# A helical minibinder against a bacterial CPCC domain protein

The target is a cysteine-rich CPCC domain-containing protein from bacteria, possibly just one domain of it: MEGNFEDKDESDMTEEMDNEAIRKRYLQHFVDYIDILDNKSVHAEPQEGVKYQCPCCGYKTLEERGGFDICPVCFWEDDGQDDADAAVNRPFGPNHISLVQARDNYRRIGACDEHSLPHVRPPLPEEQ

The starting binder has 92 residues: GLSKEERKRLAEELRKFKAKVAKEAVEKVAKKIEEEEDLGALEESLARVERALGLLYEAMDRTLYRLEKGKPVSAKDFETVMKKYKDVKKAL

The predicted pose of the binder on its target:
């Protein structure tokens, strides 16, 4: 039923219209992808006496945001993802999963992913 | 090690390179989308570009971070960036 590449006559004009819409969608997707790669979601400089919350586990373990520090509690590497782009899967980033997935993992198993389990520790009292 | 001034210069150069890569990638992908008649082949080609580009960005951003924060940086870091760039050029 659903036509494929092989239905030619009447579907040629329909296929061309669908093809042009698909190509426009591909270009927009790629531009959006570049925007994600170019823009850090969060960047906060170190400040004396300030610890920032890890976006994955929520504990105050980070000296800065977007600095690629590894959270000692959940082992998430902070590449600047946060709520605004939490669903974005950066498979080529340091974590290889989305922040949404990492947060779910932390709640379930106590680390951002399974292979991080040997490296994590419980939060300290001052980290809340 | 590298001086603060050398780190600042290298970071600035790498940022300029990053901007050049983004512009080149968008231009070449737009042309690829316009010229490739086979949508299946186009989709597979775009996926390869995106994968290669993501790996290049990870290498560039990590190197930039190290330069800016005074962390160790060596010729190997830049070699990795250039290797990933070569992969992007092959995909483009």
């Amino acid at each position: 039923m659903e036509g494929n590449f092989e239905d030619k006559d009447e579907s040629d004009m329909t296929e061309e219209m669908d093809n042009e819409a698909i190509r426009k969608r591909y270009l927009q997707h790629f531009v959006d992808y570049i925007d994600i790669l170019d823009n850090k979601s969060v960047h906060a400089e170190p400040q004396e006496g300030v610890k920032y919350q890890c976006p994955c586990c929520g504990y105050k373990t980070l000296e800065e945001r977007g600095g690629f520090d590894i959270c000692p509690v959940c082992f998430w590497e902070d590449d600047g993802q946060d709520d605004a782009d939490a669903a974005v899967n950066r498979p080529f980033g340091p974590n290889h999963i989305s922040l949404v997935q990492a947060r779910d993992n932390y709640r379930r198993i106590g680390a951002c992913d399974e292979h991080s389990l040997p490296h994590v520790r419980p939060p300290l009292p001052e980290e809340q | 090690g590298l001086s603060k001034e050398e780190r600042k210069r290298l970071a600035e150069e790498l940022r300029k390179f990053k901007a050049k890569v983004a512009k080149e990638a968008v231009e070449k992908v737009a042309k690829k989308i316009e010229e490739e008649e086979d949508l299946g082949a186009l989709e597979e080609s775009l996926a390869r570009v995106e994968r290669a580009l993501g790996l290049l960005y990870e290498a560039m951003d990590r190197t930039l971070y190290r330069l800016e924060k005074g962390k160790p940086v060596s010729a190997k870091d830049f070699e990795t960036v250039m290797k990933k760039y070569k992969d992007v050029k092959k995909a483009l």

The site combines a helical face of the target, bearing Arg23, Tyr26, Leu27, Phe30, Tyr33 and Leu37, with nearby strands and loops that carry Glu45, Glu64, Phe68, Glu77 and Phe92. The binder's first two helices lie against that face, and the second continues toward the loops. All structures here are computed, and calculation, not measurement, decides whether a swap strengthens, weakens or maintains binding.

## The helical face and neighboring loops

The first variant puts phenylalanine in place of the binder's Leu55, which is predicted to be tolerated. Leucine rests against the target's Phe92, whereas the new ring finds no lasting partner. That contact seems dispensable, and the starting design remains the current lead.

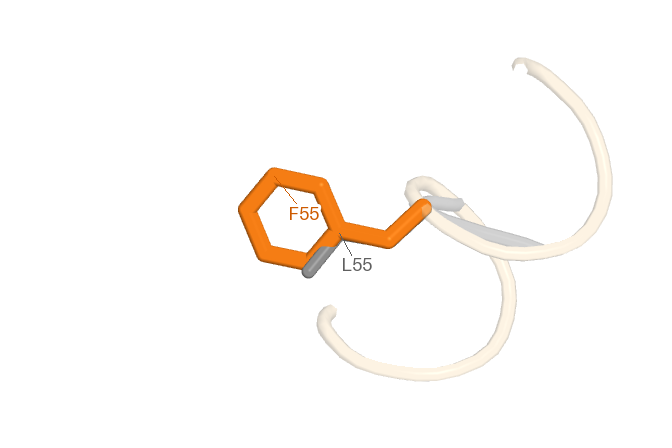
Phenylalanine in place of Leu55, with the old binder overlaid on the new pose; old side chains are gray, new ones orange and target residues blue, though none is near enough to appear here. Dashes in these pictures mark polar contacts in a single prediction; the discussion ignores those that don't recur across predictions.

Leucine in place of Ile33, together with tyrosine in place of Asp61, is disfavored by the calculation. In the current lead, Ile33 sits against the target's Arg23, Tyr26 and Leu27, while Asp61 only grazes its Leu37 and Phe68. The variant cannot be placed reliably on the target, so the contacts cannot tell us which swap is responsible.

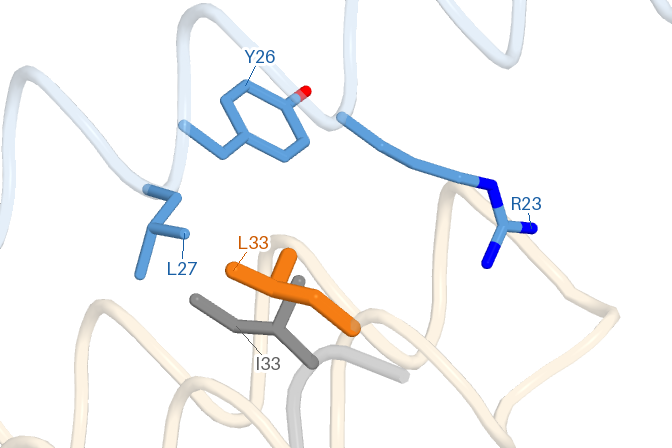
Leucine in place of Ile33, with target residues Arg23, Tyr26 and Leu27.

With lysine in place of Glu58, predicted affinity rises sharply. The glutamate lies against the target's Gly93; the lysine reaches its Gly66 and forms a salt bridge with its Glu64. The whole binder shifts, bringing its Glu43 and Leu46 onto the target's Phe92, and Glu43 also gains a hydrogen bond to the target's Tyr26. A positive charge probably suits this acidic neighborhood much better than a negative one. This variant becomes the current lead.

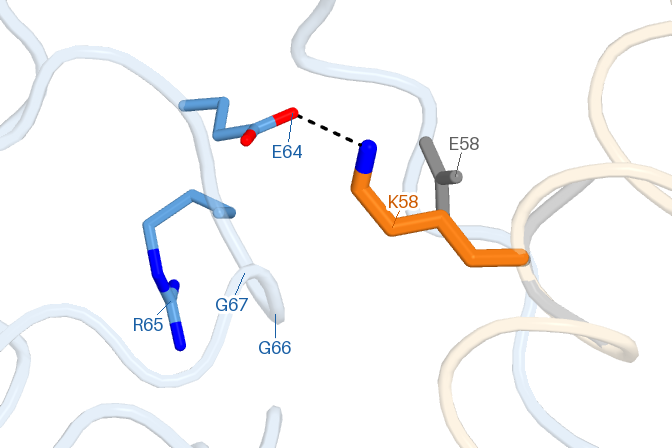
Lysine in place of Glu58, with the old binder overlaid on the new pose, beside target residues Glu64, Arg65, Gly66 and Gly67.

Phenylalanine in place of Val29 and glycine in place of Leu39 are together predicted to be severely damaging. The ring adds the target's Tyr26 and Leu27 to valine's contact with Phe30, but glycine gives up leucine's packing against the target's Ile22 and Arg23. The binder's Ile33 also loses touch with Tyr26. Crowding by the ring, the missing leucine or both could be responsible.

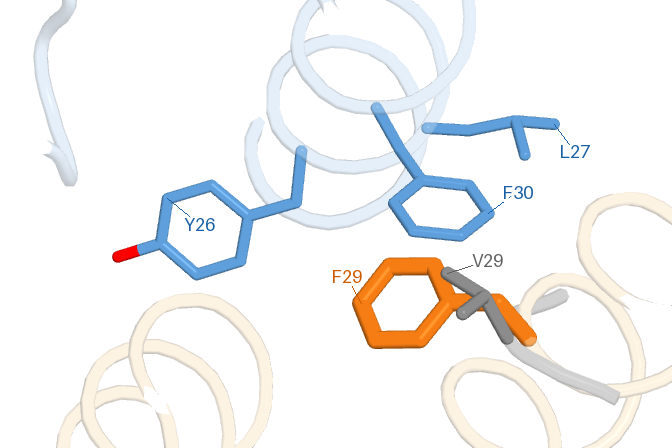
Phenylalanine in place of Val29, with target residues Tyr26, Leu27 and Phe30.

## The middle of helix 2 and the loop before it

Alanine in place of Gly54, paired with lysine in place of Thr80, is favored by the calculation. Glycine merely brushes the target's Tyr33 and Leu37, while alanine's methyl group meets its Phe68. Neither residue at binder position 80, on helix 3, holds a steady contact here. Added packing and a firmer helix are plausible explanations, but the swaps are not tested apart. Both pass into the current lead.

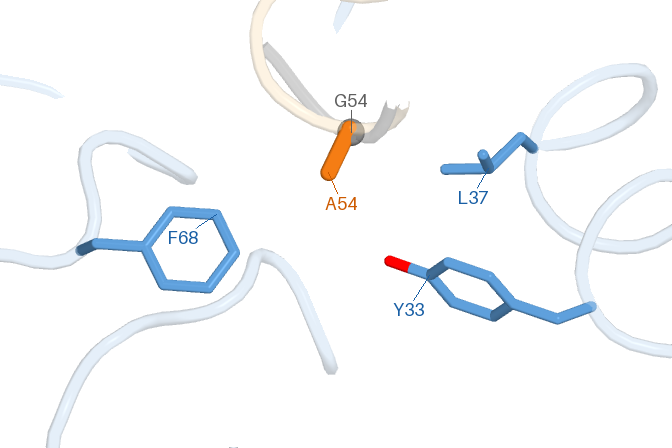
Alanine in place of Gly54, with target residues Tyr33, Leu37 and Phe68.

Predicted affinity holds steady with glutamine in place of Glu37, in the binder's loop. Both residues hydrogen-bond to the target's Arg23 through their backbone, which presumably makes the side-chain charge unimportant. The current lead keeps glutamate.

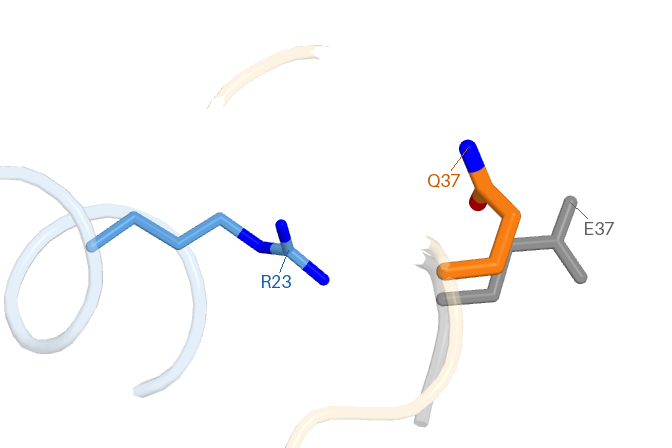
Glutamine in place of Glu37, with the target's Arg23.

Next door, serine in place of the binder's Asp38 is predicted to be tolerated. Aspartate has no regular partner, and serine only skims the target's Arg23. The binder's Leu42 also comes against that arginine, to no evident benefit, and the swap is not kept.

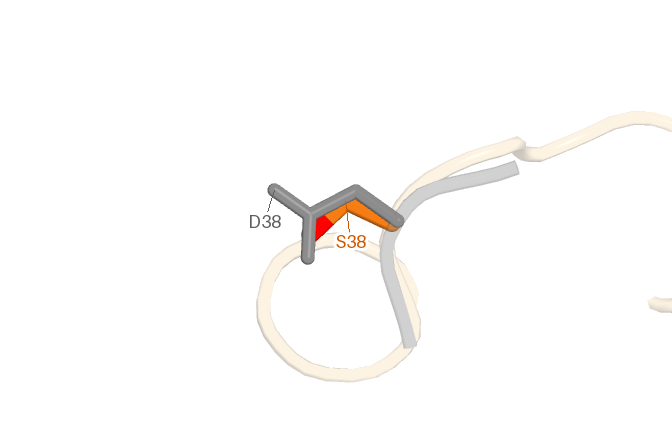
Serine in place of Asp38, with no target residue near enough to draw.

With histidine in place of Ala54, predicted affinity falls. Histidine retains the contact with the target's Phe68 and adds hydrogen bonds to its Tyr33 and the backbone of its Gly66, so the contacts alone do not explain the drop. Fitting a bulky polar ring here may cost more than those bonds repay.

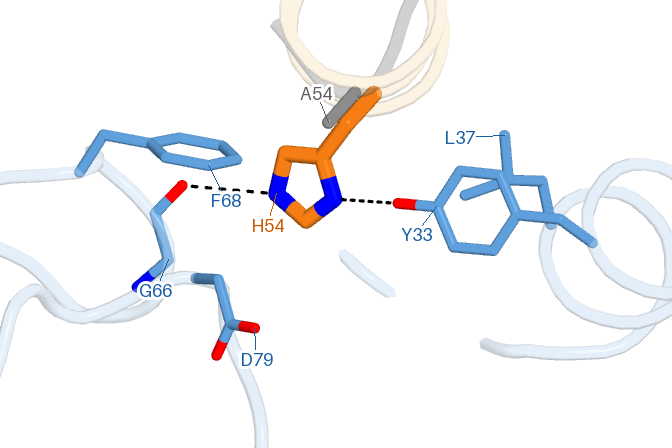
Histidine in place of Ala54, with target residues Tyr33, Leu37, Gly66, Phe68 and Asp79.

## Binder position 50 among the target's aromatic rings

Methionine in place of Glu50 is disfavored by the calculation. In the current lead, the glutamate lies against the target's Phe30, Tyr33 and Phe92 and forms a salt bridge with its Arg90. Methionine touches the same rings and gains a backbone hydrogen bond to Tyr33, but has no charge to offer the arginine.

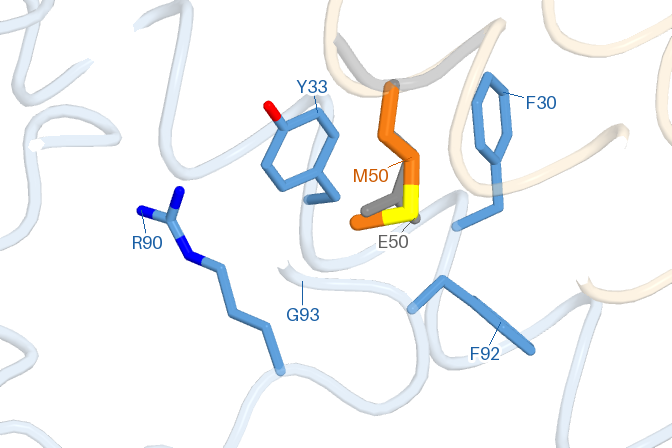
Methionine in place of Glu50, with target residues Phe30, Tyr33, Arg90, Phe92 and Gly93.

Tryptophan in place of Glu50 is predicted to be damaging. It spreads further, onto the target's His29, Arg90 and Pro91, and hydrogen-bonds to Tyr33. However, the salt bridge is gone, and the binder's Ala25 comes away from the target's Phe30. Covering more surface brings no net gain.

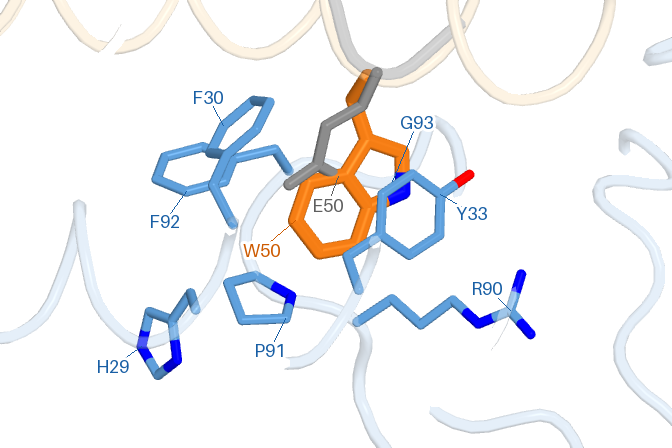
Tryptophan in place of Glu50, with target residues His29, Phe30, Tyr33, Arg90, Pro91, Phe92 and Gly93.

When leucine goes in place of Glu50, predicted affinity falls. The aromatic contacts persist, but the bridge to Arg90 disappears, as does one between the binder's Arg51 and the target's Glu77. Since hydrophobic residues of such different shapes all fare worse, this spot probably prefers a side chain with a polar or charged tip. Glu50 stays.

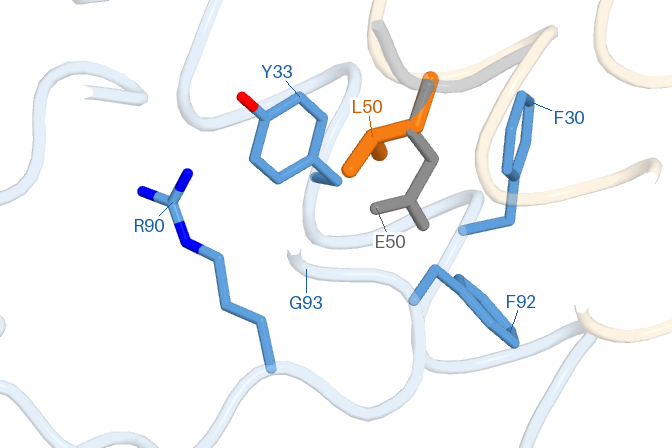
Leucine in place of Glu50, with target residues Phe30, Tyr33, Arg90, Phe92 and Gly93.

## Toward either end of helix 2

Aspartate in place of Tyr65 is predicted to be advantageous. In the current lead, the tyrosine only grazes the target's Glu45, and aspartate has no stable contact at all. The gain may be indirect: the binder's Leu53 settles onto the target's Ile34 and Leu37, and its Glu50 makes a backbone hydrogen bond to the target's Tyr33. Glu50 also loses its bridge to Arg90, so that pairing is evidently not essential. This variant is now the current lead.

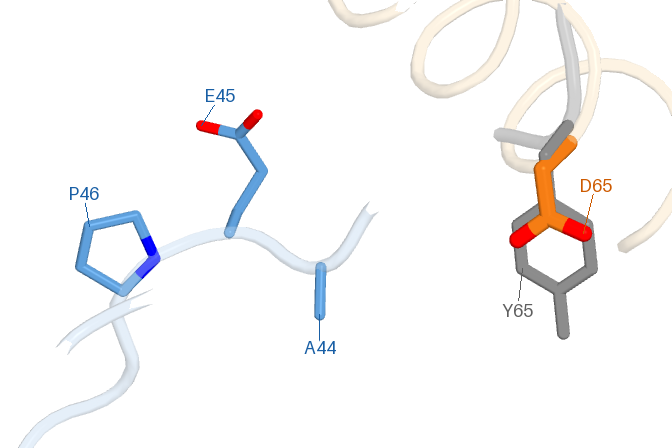
Aspartate in place of Tyr65, with target residues Ala44, Glu45 and Pro46.

Serine in place of Ala47 leaves predicted affinity about where it is. Both small residues sit against the target's Phe92, and serine adds a hydrogen bond to its backbone. That bond may simply replace one to water. Alanine is retained.

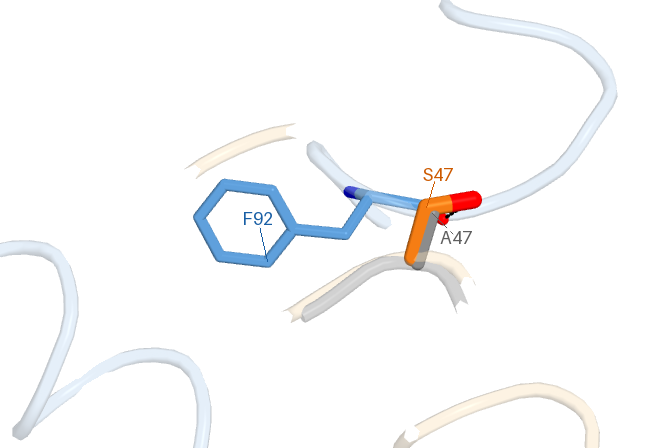
Serine in place of Ala47, with the target's Phe92.

Phenylalanine in place of Glu43, combined with glycine in place of Leu55, is strongly disfavored by the calculation. The ring touches the target's Tyr26, Pro91 and Phe92 but cannot make glutamate's hydrogen bond to Tyr26. Glycine abandons the target's Phe68, leucine's partner in this pose, and may loosen the helix. The binder's Leu53 also leaves the target's Ile34 and Leu37. Either swap could account for the loss.

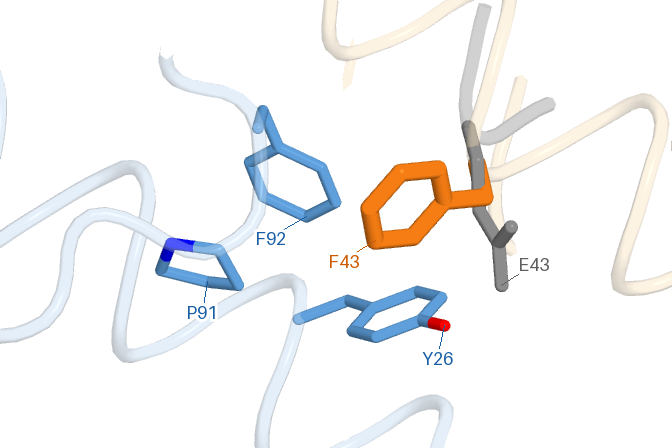
Phenylalanine in place of Glu43, with target residues Tyr26, Pro91 and Phe92.

## The target's acidic edge

With leucine in place of Glu34 and glutamine in place of Lys58, predicted affinity falls. Binder position 34 only skims the target's Arg23 either way. Lys58, by contrast, forms salt bridges with the target's Glu45 and Glu64 and hydrogen-bonds to the backbone of its Ala44 and Arg65. Glutamine manages only hydrogen bonds to the backbone of Arg65 and Gly66. The lost charge is the likelier cause, even though the binder's Arg62 takes over the pairing with Glu64.

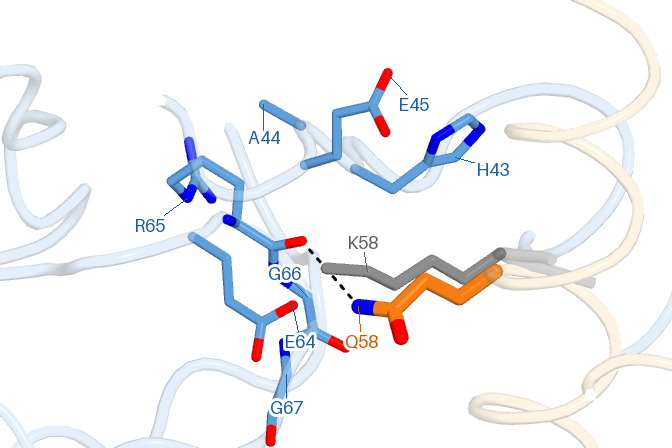
Glutamine in place of Lys58, with target residues His43, Ala44, Glu45, Glu64, Arg65, Gly66 and Gly67.

Valine in place of Asp61 is predicted to be tolerated. A hydrogen bond to the target's His43 gives way to packing against it. The binder's Arg62 gains contacts with the same loop while its Lys58 loses the bridge to the target's Glu45, and these exchanges seem to balance. The current lead is unchanged.

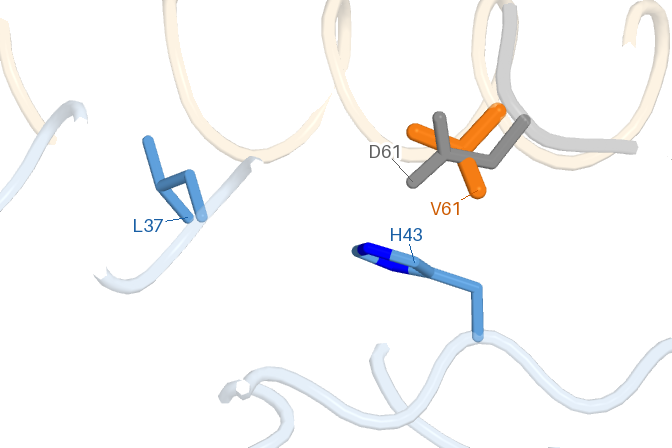
Valine in place of Asp61, with target residues Leu37 and His43.

The calculation disfavors leucine in place of Val29 together with methionine in place of Arg51. Methionine keeps arginine's contact with the target's Phe68 but forfeits the salt bridge to its Glu77. Leucine still meets the target's Phe30, yet the binder's Ala25 and Val26 lose that ring, and its Asp61 ends up near the target's like-charged Asp38. Both lost charge pairing and disturbed packing could contribute.

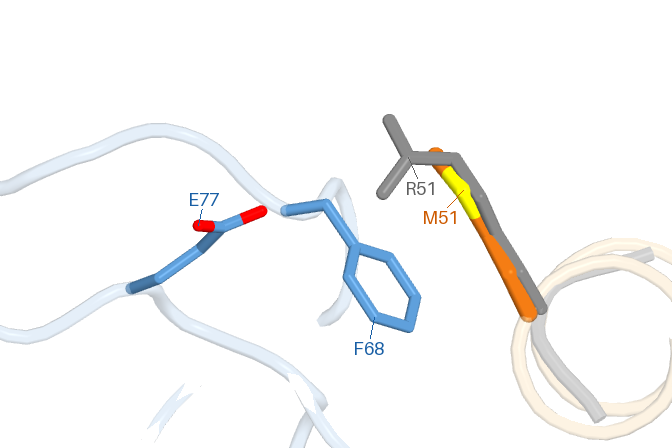
Methionine in place of Arg51, with target residues Phe68 and Glu77.

Lysine in place of Arg62 makes little difference to predicted affinity. Each lies against the target's Glu45, as one might expect of long, positively charged side chains, and arginine stays.

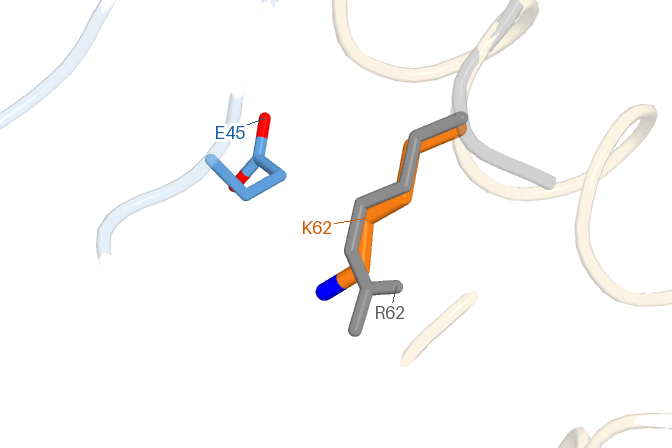
Lysine in place of Arg62, with the target's Glu45.

## What the target asks of a binder

The best design carries alanine in place of Gly54, lysine in place of Glu58, aspartate in place of Tyr65 and lysine in place of Thr80. Its predicted affinity is far above that of the start, and its interface is modelled with confidence. In this model, its Lys80 also forms a salt bridge with the target's Glu45.

Its sequence is: GLSKEERKRLAEELRKFKAKVAKEAVEKVAKKIEEEEDLGALEESLARVERALALLYKAMDRTLDRLEKGKPVSAKDFEKVMKKYKDVKKAL

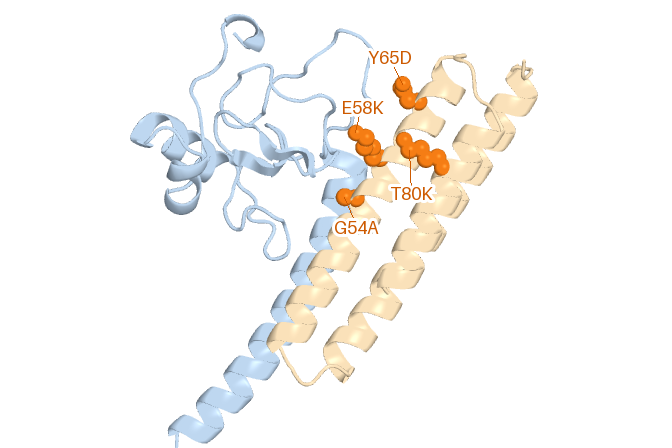
The whole final complex, with the target pale blue, the binder pale orange and side chains that differ from the start shown as orange spheres.

The predictions favor, most clearly, lysine at binder position 58, facing the target's Glu45 and Glu64. They also favor aspartate over tyrosine at 65, alanine over histidine at 54, and glutamate over hydrophobic residues at 50, despite its aromatic surroundings. The binder's Val29, Ile33, Leu39, Leu46 and Leu53 supply aliphatic packing along the target's helical face, while its Glu43 and Arg51 provide polar partners for the target's Tyr26 and Glu77. These look worth keeping, though they were changed only in paired swaps or not at all.

Binder positions 37, 38, 47, 61 and 62 accept the alternatives tried. The predictions argue against removing the charge at 58 or adding bulk at 54 and, less certainly, against larger residues at 29 or glycine at 39 and 55. On this surface, extra contacts alone do not ensure stronger predicted binding.